# Substitutions in a minibinder against a blue copper domain protein

The starting design was a 67-residue minibinder that sat with two helices against a mostly loop-built patch of its target, a blue (type 1) copper domain-containing protein from Hyphomicrobiales. All structures and outcomes here were computed, with binding judged from predicted complexes and never measured.

Target sequence: MRPYVLAACLTVMPLTAAYADAVEVVATPASASGEITEIAIKDMAYGPANVKVKRGTIVRWKNDDEVAHNVQLRGGPAKGWDKAQGPMLNKDESYALKFNEAGSYKYICTPHSIAMKGEVIVE

Starting binder: SKEAKKLFEEFKKAADDMDPASLESEFPAIARKLKKLLENGNLSPEEYAKYIYDFKMMLEKKKKKSQ

Here is the predicted structure of the unmutated complex.
């Protein structure tokens, strides 16, 4: 007869997500909720190109151009972030980032880096 | 126009570090920005035509040198 030791499977409560990254990609941009700031991508430009938002704000870009565009973060707390370059957005597609850390986040459109620039200032 | 001159100088600097195809993909956005400067009175029609020509010629020179 072998005694069974029921190791109390310690239900380790993995409350391990105590820190949010400085910036998070929003998985479902079109259905995002909370405080949202909208930026249109139209006529080879971001409108508005410069915004000030509070920490925790979701910024949502929508491409209204026939030409594809993206958002590539180039500075601030996102420096060196491996997701800094967002996907190319076709017409009517959206992309959203949640900004958790205060700072200046300059960005570009990757293929249009000289003429298409913007900035999100998080306070 | 200071804005157009700055744009032209940035393009010249980028030409040293980009391949011709990447530089070519930049041109539509540059042309749009110059057109907006023209439309809002910050660029004369003569300046606009000159910059468009100069950008195109510089792009063509880079494409030929890379071949």
């Amino acid at each position: 007869m072998r005694p069974y030791v029921l190791a109390a499977c310690l239900t380790v409560m993995p409350l391990t997500a105590a820190y949010a990254d400085a910036v998070e990609v929003v998985a479902t941009p079109a259905s995002a909720s909370g405080e949202i700031t909208e930026i249109a991508i139209k006529d080879m430009a971001y409108g508005p190109a410069n915004v000030k938002v509070k920490r925790g704000t979701i910024v949502r870009w929508k491409n209204d151009d026939e030409v594809a565009h993206n958002v590539q973060l180039r500075g601030g707390p996102a420096k060196g972030w491996d997701k800094a370059q967002g996907p190319m957005l076709n017409k009517d597609e959206s992309y959203a980032l949640k900004f958790n850390e205060a700072g200046s986040y300059k960005y570009i459109c990757t293929p249009h880096s000289i003429a298409m620039k913007g900035e999100v200032i998080v306070e | 126009s200071k804005e157009a001159k700055k744009l032209f100088e940035e393009f010249k600097k980028a030409a040293d570090d980009m391949d011709p195809a990447s530089l070519e993909s930049e041109f539509p956005a540059i042309a749009r920005k110059l057109k907006k400067l023209l439309e809002n009175g910050n660029l004369s029609p003569e300046e606009y035509a000159k910059y468009i020509y100069d950008f195109k010629m510089m792009l063509e020179k880079k494409k030929k040198k890379s071949q």

On binder helix 1, E10, F11 and A14 gathered around target I114, and E10 formed a salt bridge with target K117. On helix 2, S25 and E26 hydrogen-bonded to the target loop running from P111 to I114. Further along, binder A29 rested against target M44 and H112, I30 met target I114, and R32 paired with target D43.

Each round altered the running best, initially this design. Substitutions always refer to the binder.

## Round 1: E26F

The E26F variant was predicted to bind worse than the starting design. On helix 2, E26 had hydrogen-bonded to the target's S113 side chain and the backbone of S113 and I114. A phenylalanine ring cannot make those bonds, which may explain why the variant could not be placed reliably.

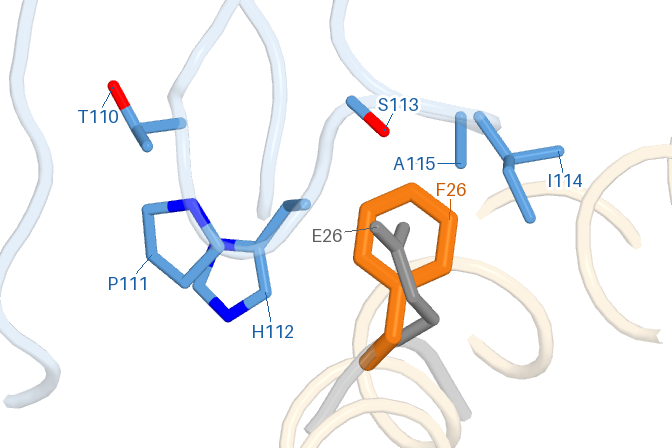
E26F overlaid on the earlier pose near target H112, S113 and I114, with the old side chain gray, the new one orange and target residues blue. Here and below, any dashes link polar atoms that lie close in one sampled model; a bond that most other predictions lack is treated as absent in the text.

## Round 2: A29F

The binder bearing A29F was expected to engage the target less tightly than the running best. The methyl group of A29, on helix 2, had nestled against target M44 and H112. The variant's position was uncertain, perhaps because that space could not take a ring.

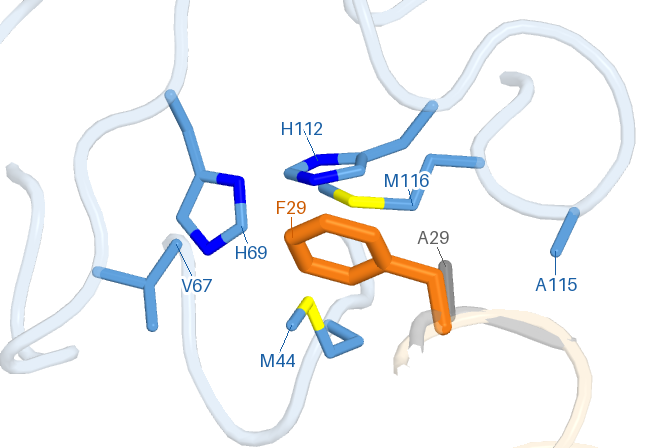
A29F overlaid on the earlier pose near target M44, H112 and M116.

## Round 3: E26A

E26A weakened predicted binding, and no dependable complex emerged. Alanine is unlikely to crowd anything, so the probable cost was the loss of glutamate's reach and its hydrogen bonds to target S113 and I114.

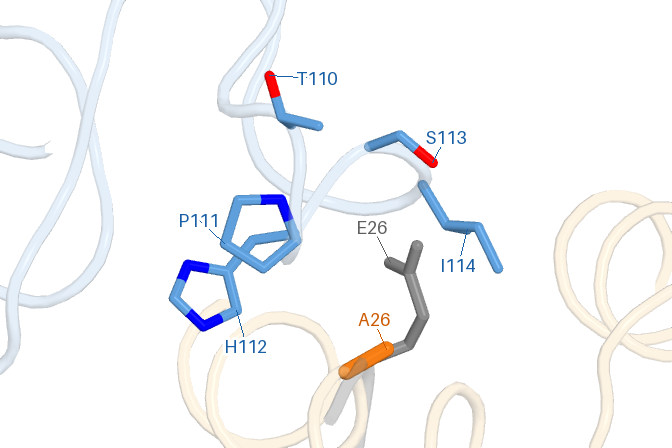
E26A overlaid on the earlier pose near target S113 and I114.

## Round 4: E10D

The modelled interface for E10D was worse than that of the running best, with no settled placement. Aspartate kept the charge on helix 1 but is one carbon shorter, possibly too short to lie along target I114 and still reach K117.

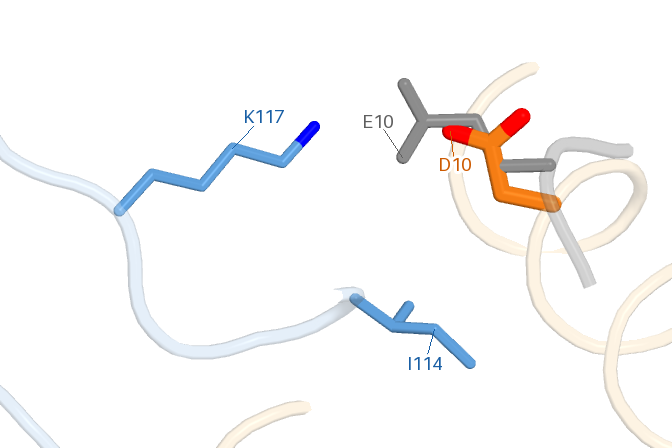
E10D with target I114 and K117.

## Round 5: L7I and A29L

The variant with L7I and A29L was predicted to bind worse. Binder L7, on helix 1, had only grazed target I114, while A29 had sat against target M44 and H112. Crowding by the new leucine would fit round 2, but the complex was unresolved and neither substitution was tested alone.

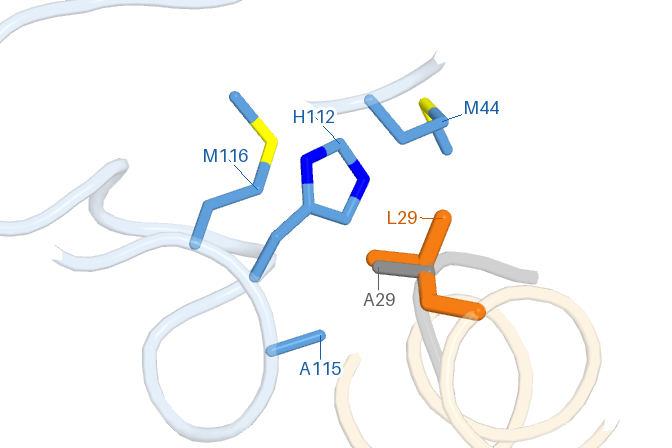
A29L with target M44, H112, A115 and M116.

## Round 6: E26D

The binder bearing E26D was computed to hold the target less tightly than the running best, and its docking was unreliable. Keeping the negative charge was evidently not enough. The shorter side chain probably could not bring its oxygens to target S113 and I114.

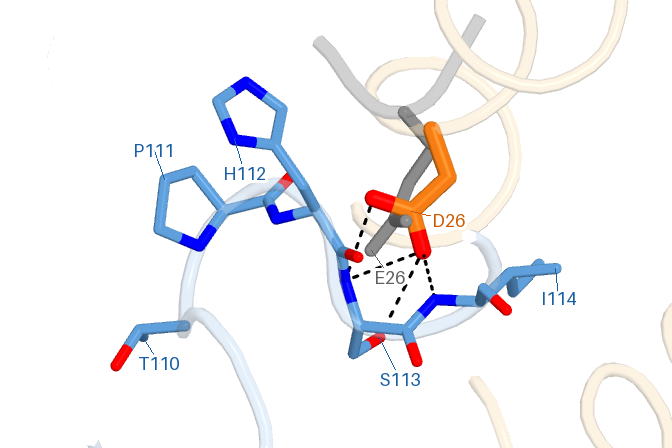
E26D with target H112, S113 and I114.

## Round 7: E26L and R32Q

Together, E26L and R32Q weakened predicted binding and left the binder's placement in doubt. Leucine gave up the side-chain hydrogen bonds to target S113 and I114. Glutamine, further along helix 2, lacked the charge that R32 had paired with target D43. Either loss could have been responsible.

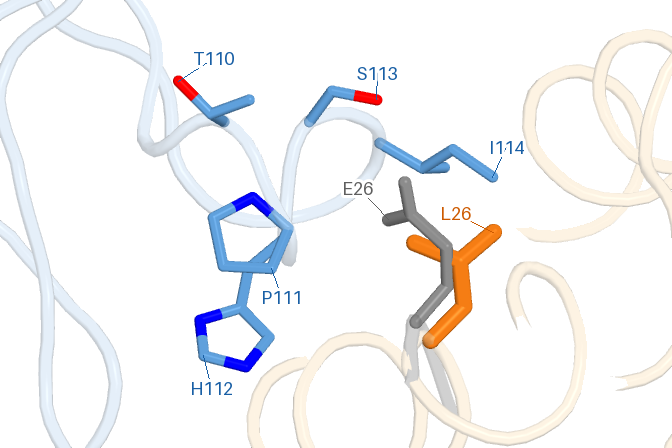
E26L overlaid on the earlier pose near target H112, S113 and I114.

## Round 8: M18E

For M18E, the computed interface fell below that of the running best, without a trustworthy pose. M18 lay in a binder loop and merely brushed target S113, so its contacts did not explain the result.

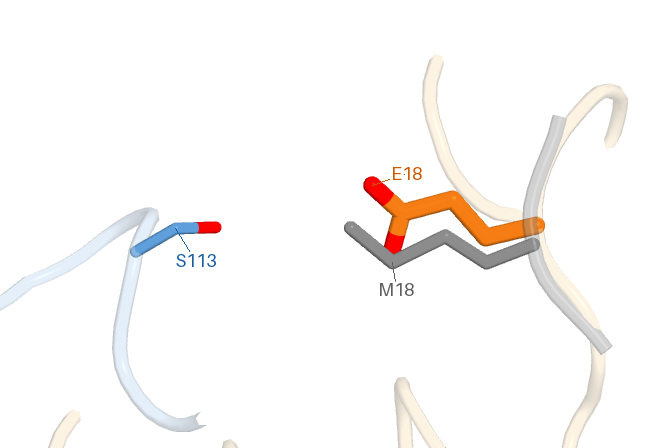
M18E overlaid on the earlier pose near target S113.

## Round 9: A29Y

The A29Y variant was expected to bind worse, and it found no clear seat on the target. Like phenylalanine, tyrosine was probably too bulky for the spot that alanine had filled beside target M44 and H112.

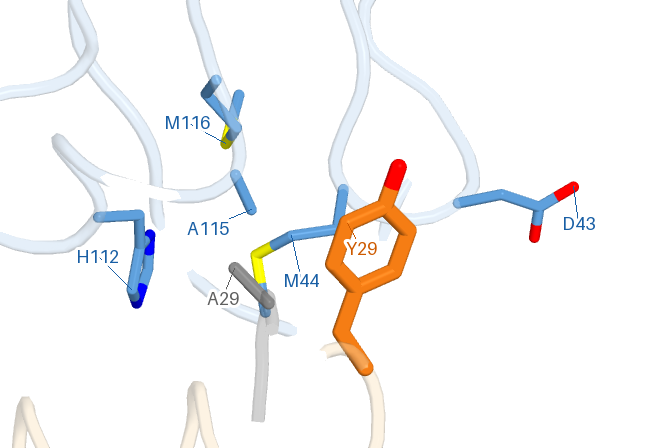
A29Y with target D43, M44 and H112.

## Round 10: E26Q

The binder bearing E26Q was predicted to engage the target far more tightly, and it became the running best. Glutamine kept the hydrogen bonds to target S113 and I114 and added one to the backbone of P111. Elsewhere, binder L7 settled against target I114 and A115, and binder K36 bonded to the backbone of target D43.

Glutamine matches glutamate's length, but its amide can donate hydrogen bonds as well as accept them. That plausibly suited a loop presenting both backbone NH groups and carbonyl oxygens, and it avoided partly burying a charge.

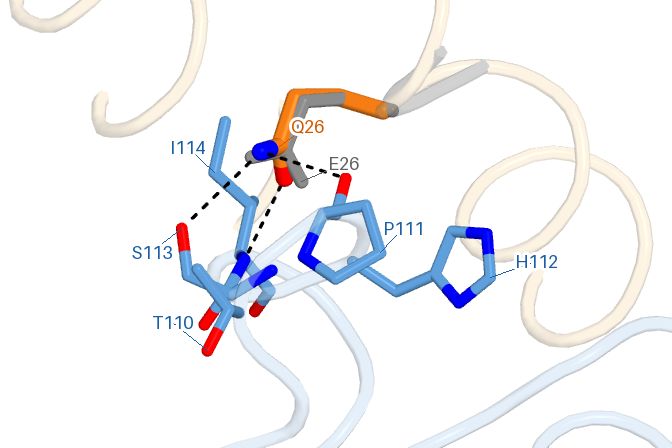
E26Q with target P111, H112, S113 and I114.

## Round 11: K33D

K33D sharply weakened predicted binding. In the running best, K33 on helix 2 had leaned against target A115. Aspartate removed most of lysine's carbon chain and reversed the charge, and either change might account for the variant's uncertain placement.

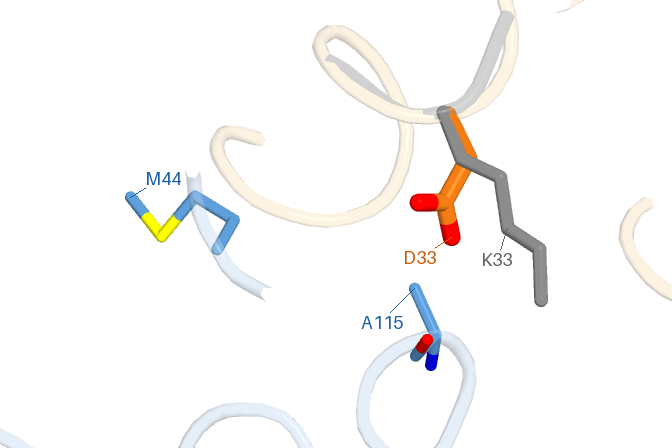
K33D overlaid on the earlier pose near target M44 and A115.

## Round 12: A29I

The modelled interface for A29I was far worse than that of the running best, with no credible pose. Isoleucine branches right beside the backbone and, like the other enlargements here, probably overfilled the space against target M44 and H112.

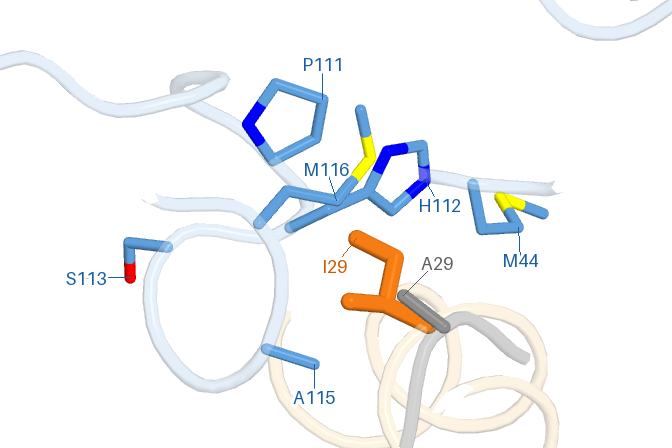
A29I overlaid on the earlier pose near target M44, H112 and M116.

## Round 13: K36R

The K36R variant was predicted to bind better and took over as the running best, retaining Q26. On helix 2, K36 had touched target D43 and hydrogen-bonded to its backbone. Arginine kept that bond and added a salt bridge to the same residue, presumably because its broad guanidinium group could serve both backbone and carboxylate.

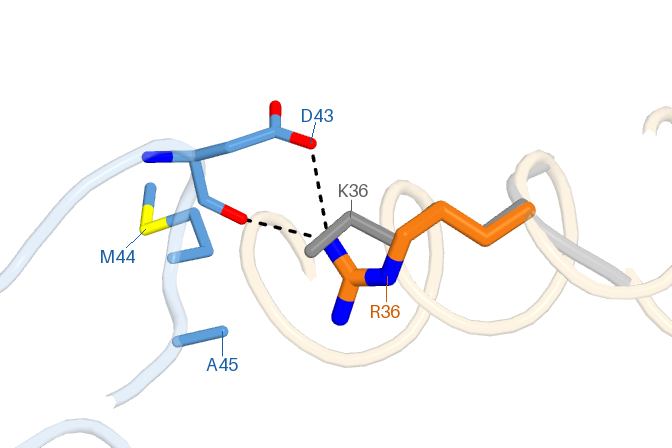
K36R with target D43, M44 and A45.

## Round 14: E10S

The binder bearing E10S was expected to engage the target less tightly than the running best. Serine lost the salt bridge to target K117 and only skimmed I114. Binder A14 regained contact with target I114, but that apparently did not compensate.

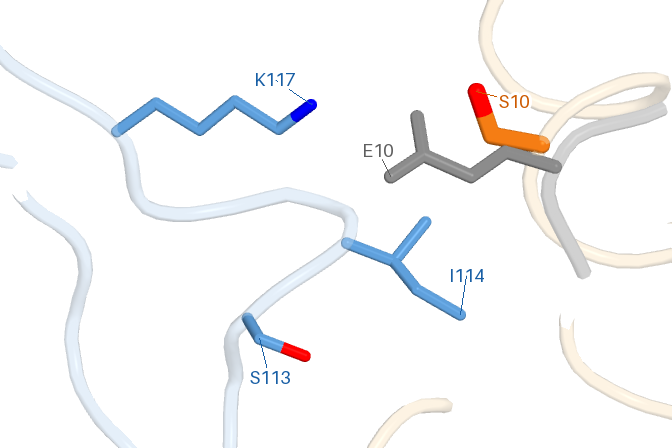
E10S with target S113, I114 and K117.

## Round 15: I30N

I30N greatly weakened computed binding, leaving the complex poorly defined. On helix 2, I30 had been part of the hydrophobic cluster around target I114. Polar asparagine was likely a poor partner for that hydrocarbon side chain, and it also tends to destabilize helices.

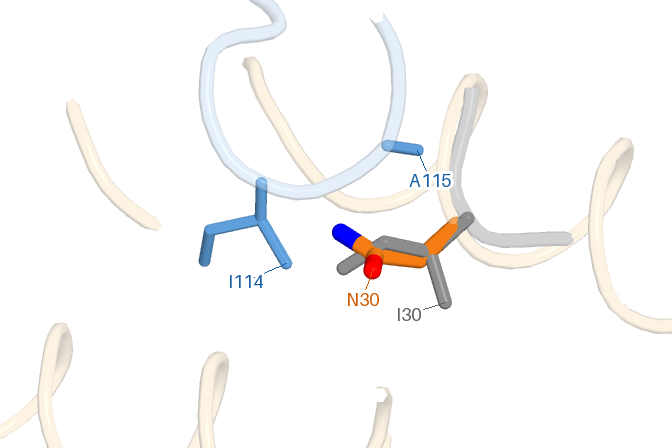
I30N overlaid on the earlier pose near target I114 and A115.

## Round 16: E10Y

With E10Y, the predicted interface was far poorer than that of the running best, and the binder's position was unclear. Tyrosine offered a large surface for target I114 but no charge for K117. Taken with aspartate and serine, this suggested that the position needed both length and a negative charge.

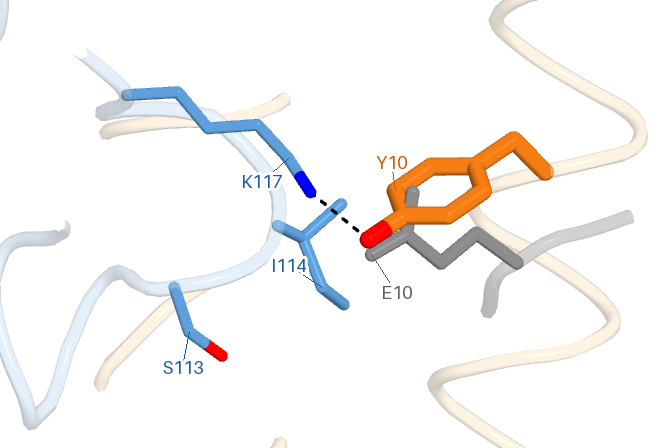
E10Y with target S113, I114 and K117.

## Round 17: Q26Y

The Q26Y variant was predicted to bind far worse and could not be docked with confidence. Tyrosine can hydrogen-bond, but its hydroxyl sits at the end of a rigid ring. It probably could not reproduce glutamine's bonds to target P111, S113 and I114.

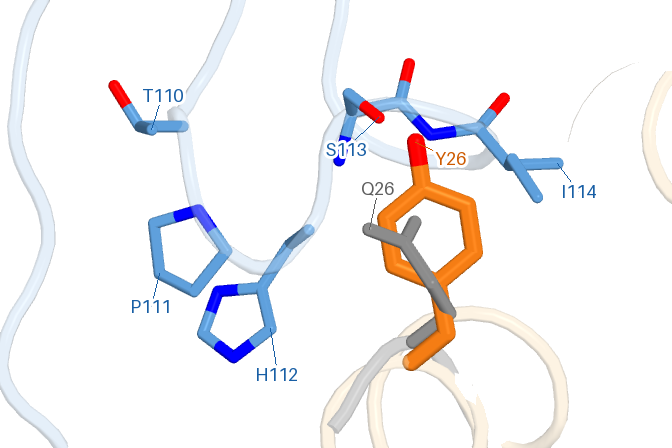
Q26Y overlaid on the earlier pose near target P111, S113 and I114.

## Round 18: K6R and S25A

The binder bearing K6R and S25A was computed to engage the target more tightly, and it became the running best. On helix 1, K6 had made no consistent contact, whereas R6 hydrogen-bonded to the backbone of target I114, despite lying near the like-charged target K117. On helix 2, A25 gave up serine's bond to the backbone of target P111 and only lightly met P111 and H112. Binder K33 also gained a bond to the backbone of target A115.

The new bonds may have outweighed the lost one, but neither substitution could be credited alone.

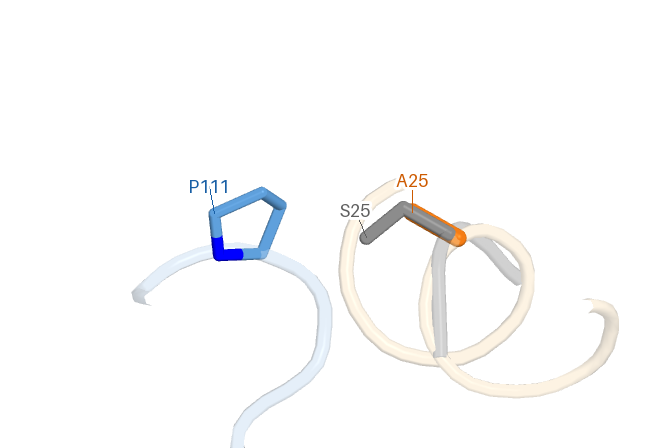
S25A with target P111.

## The final design

The overall best carried K6R, S25A, E26Q and K36R. Its interface was confidently modelled, and it was predicted to bind far better than the starting design.

Final binder: SKEAKRLFEEFKKAADDMDPASLEAQFPAIARKLKRLLENGNLSPEEYAKYIYDFKMMLEKKKKKSQ

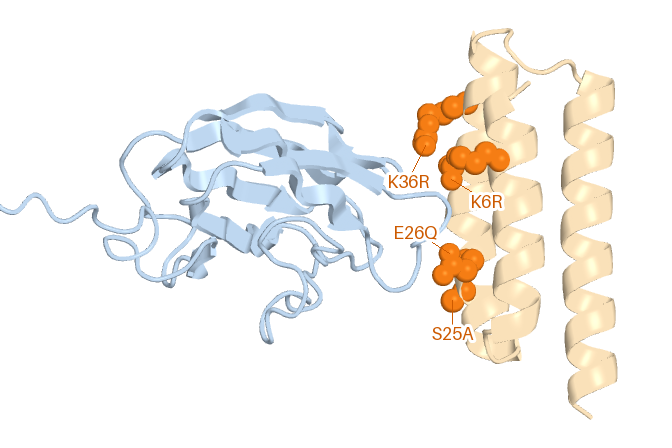
The whole final complex, with the target pale blue, the binder pale orange and side chains that differ from the start as orange spheres.

## What this target wants from a binder

The predictions favored a hydrophobic cradle for target I114, formed by binder L7, F11 and I30, with polar groups bonding to the surrounding loop backbone. Position 26 did best with glutamine, whose length and amide suited target P111, S113 and I114. Position 29 did best as alanine against target M44, H112 and M116.

Around this center, the models favored long, charged side chains: glutamate at 10 for target K117, arginines at 32 and 36 for target D43, and lysine at 33 along target A115. R6 and A25 were supported only as a pair, and L7, F11 and R32 were never varied alone.

The predictions argued against bulk at 29, short or ring-bearing side chains at 10 and 26, asparagine at 30, aspartate at 33 and, for unclear reasons, glutamate at 18.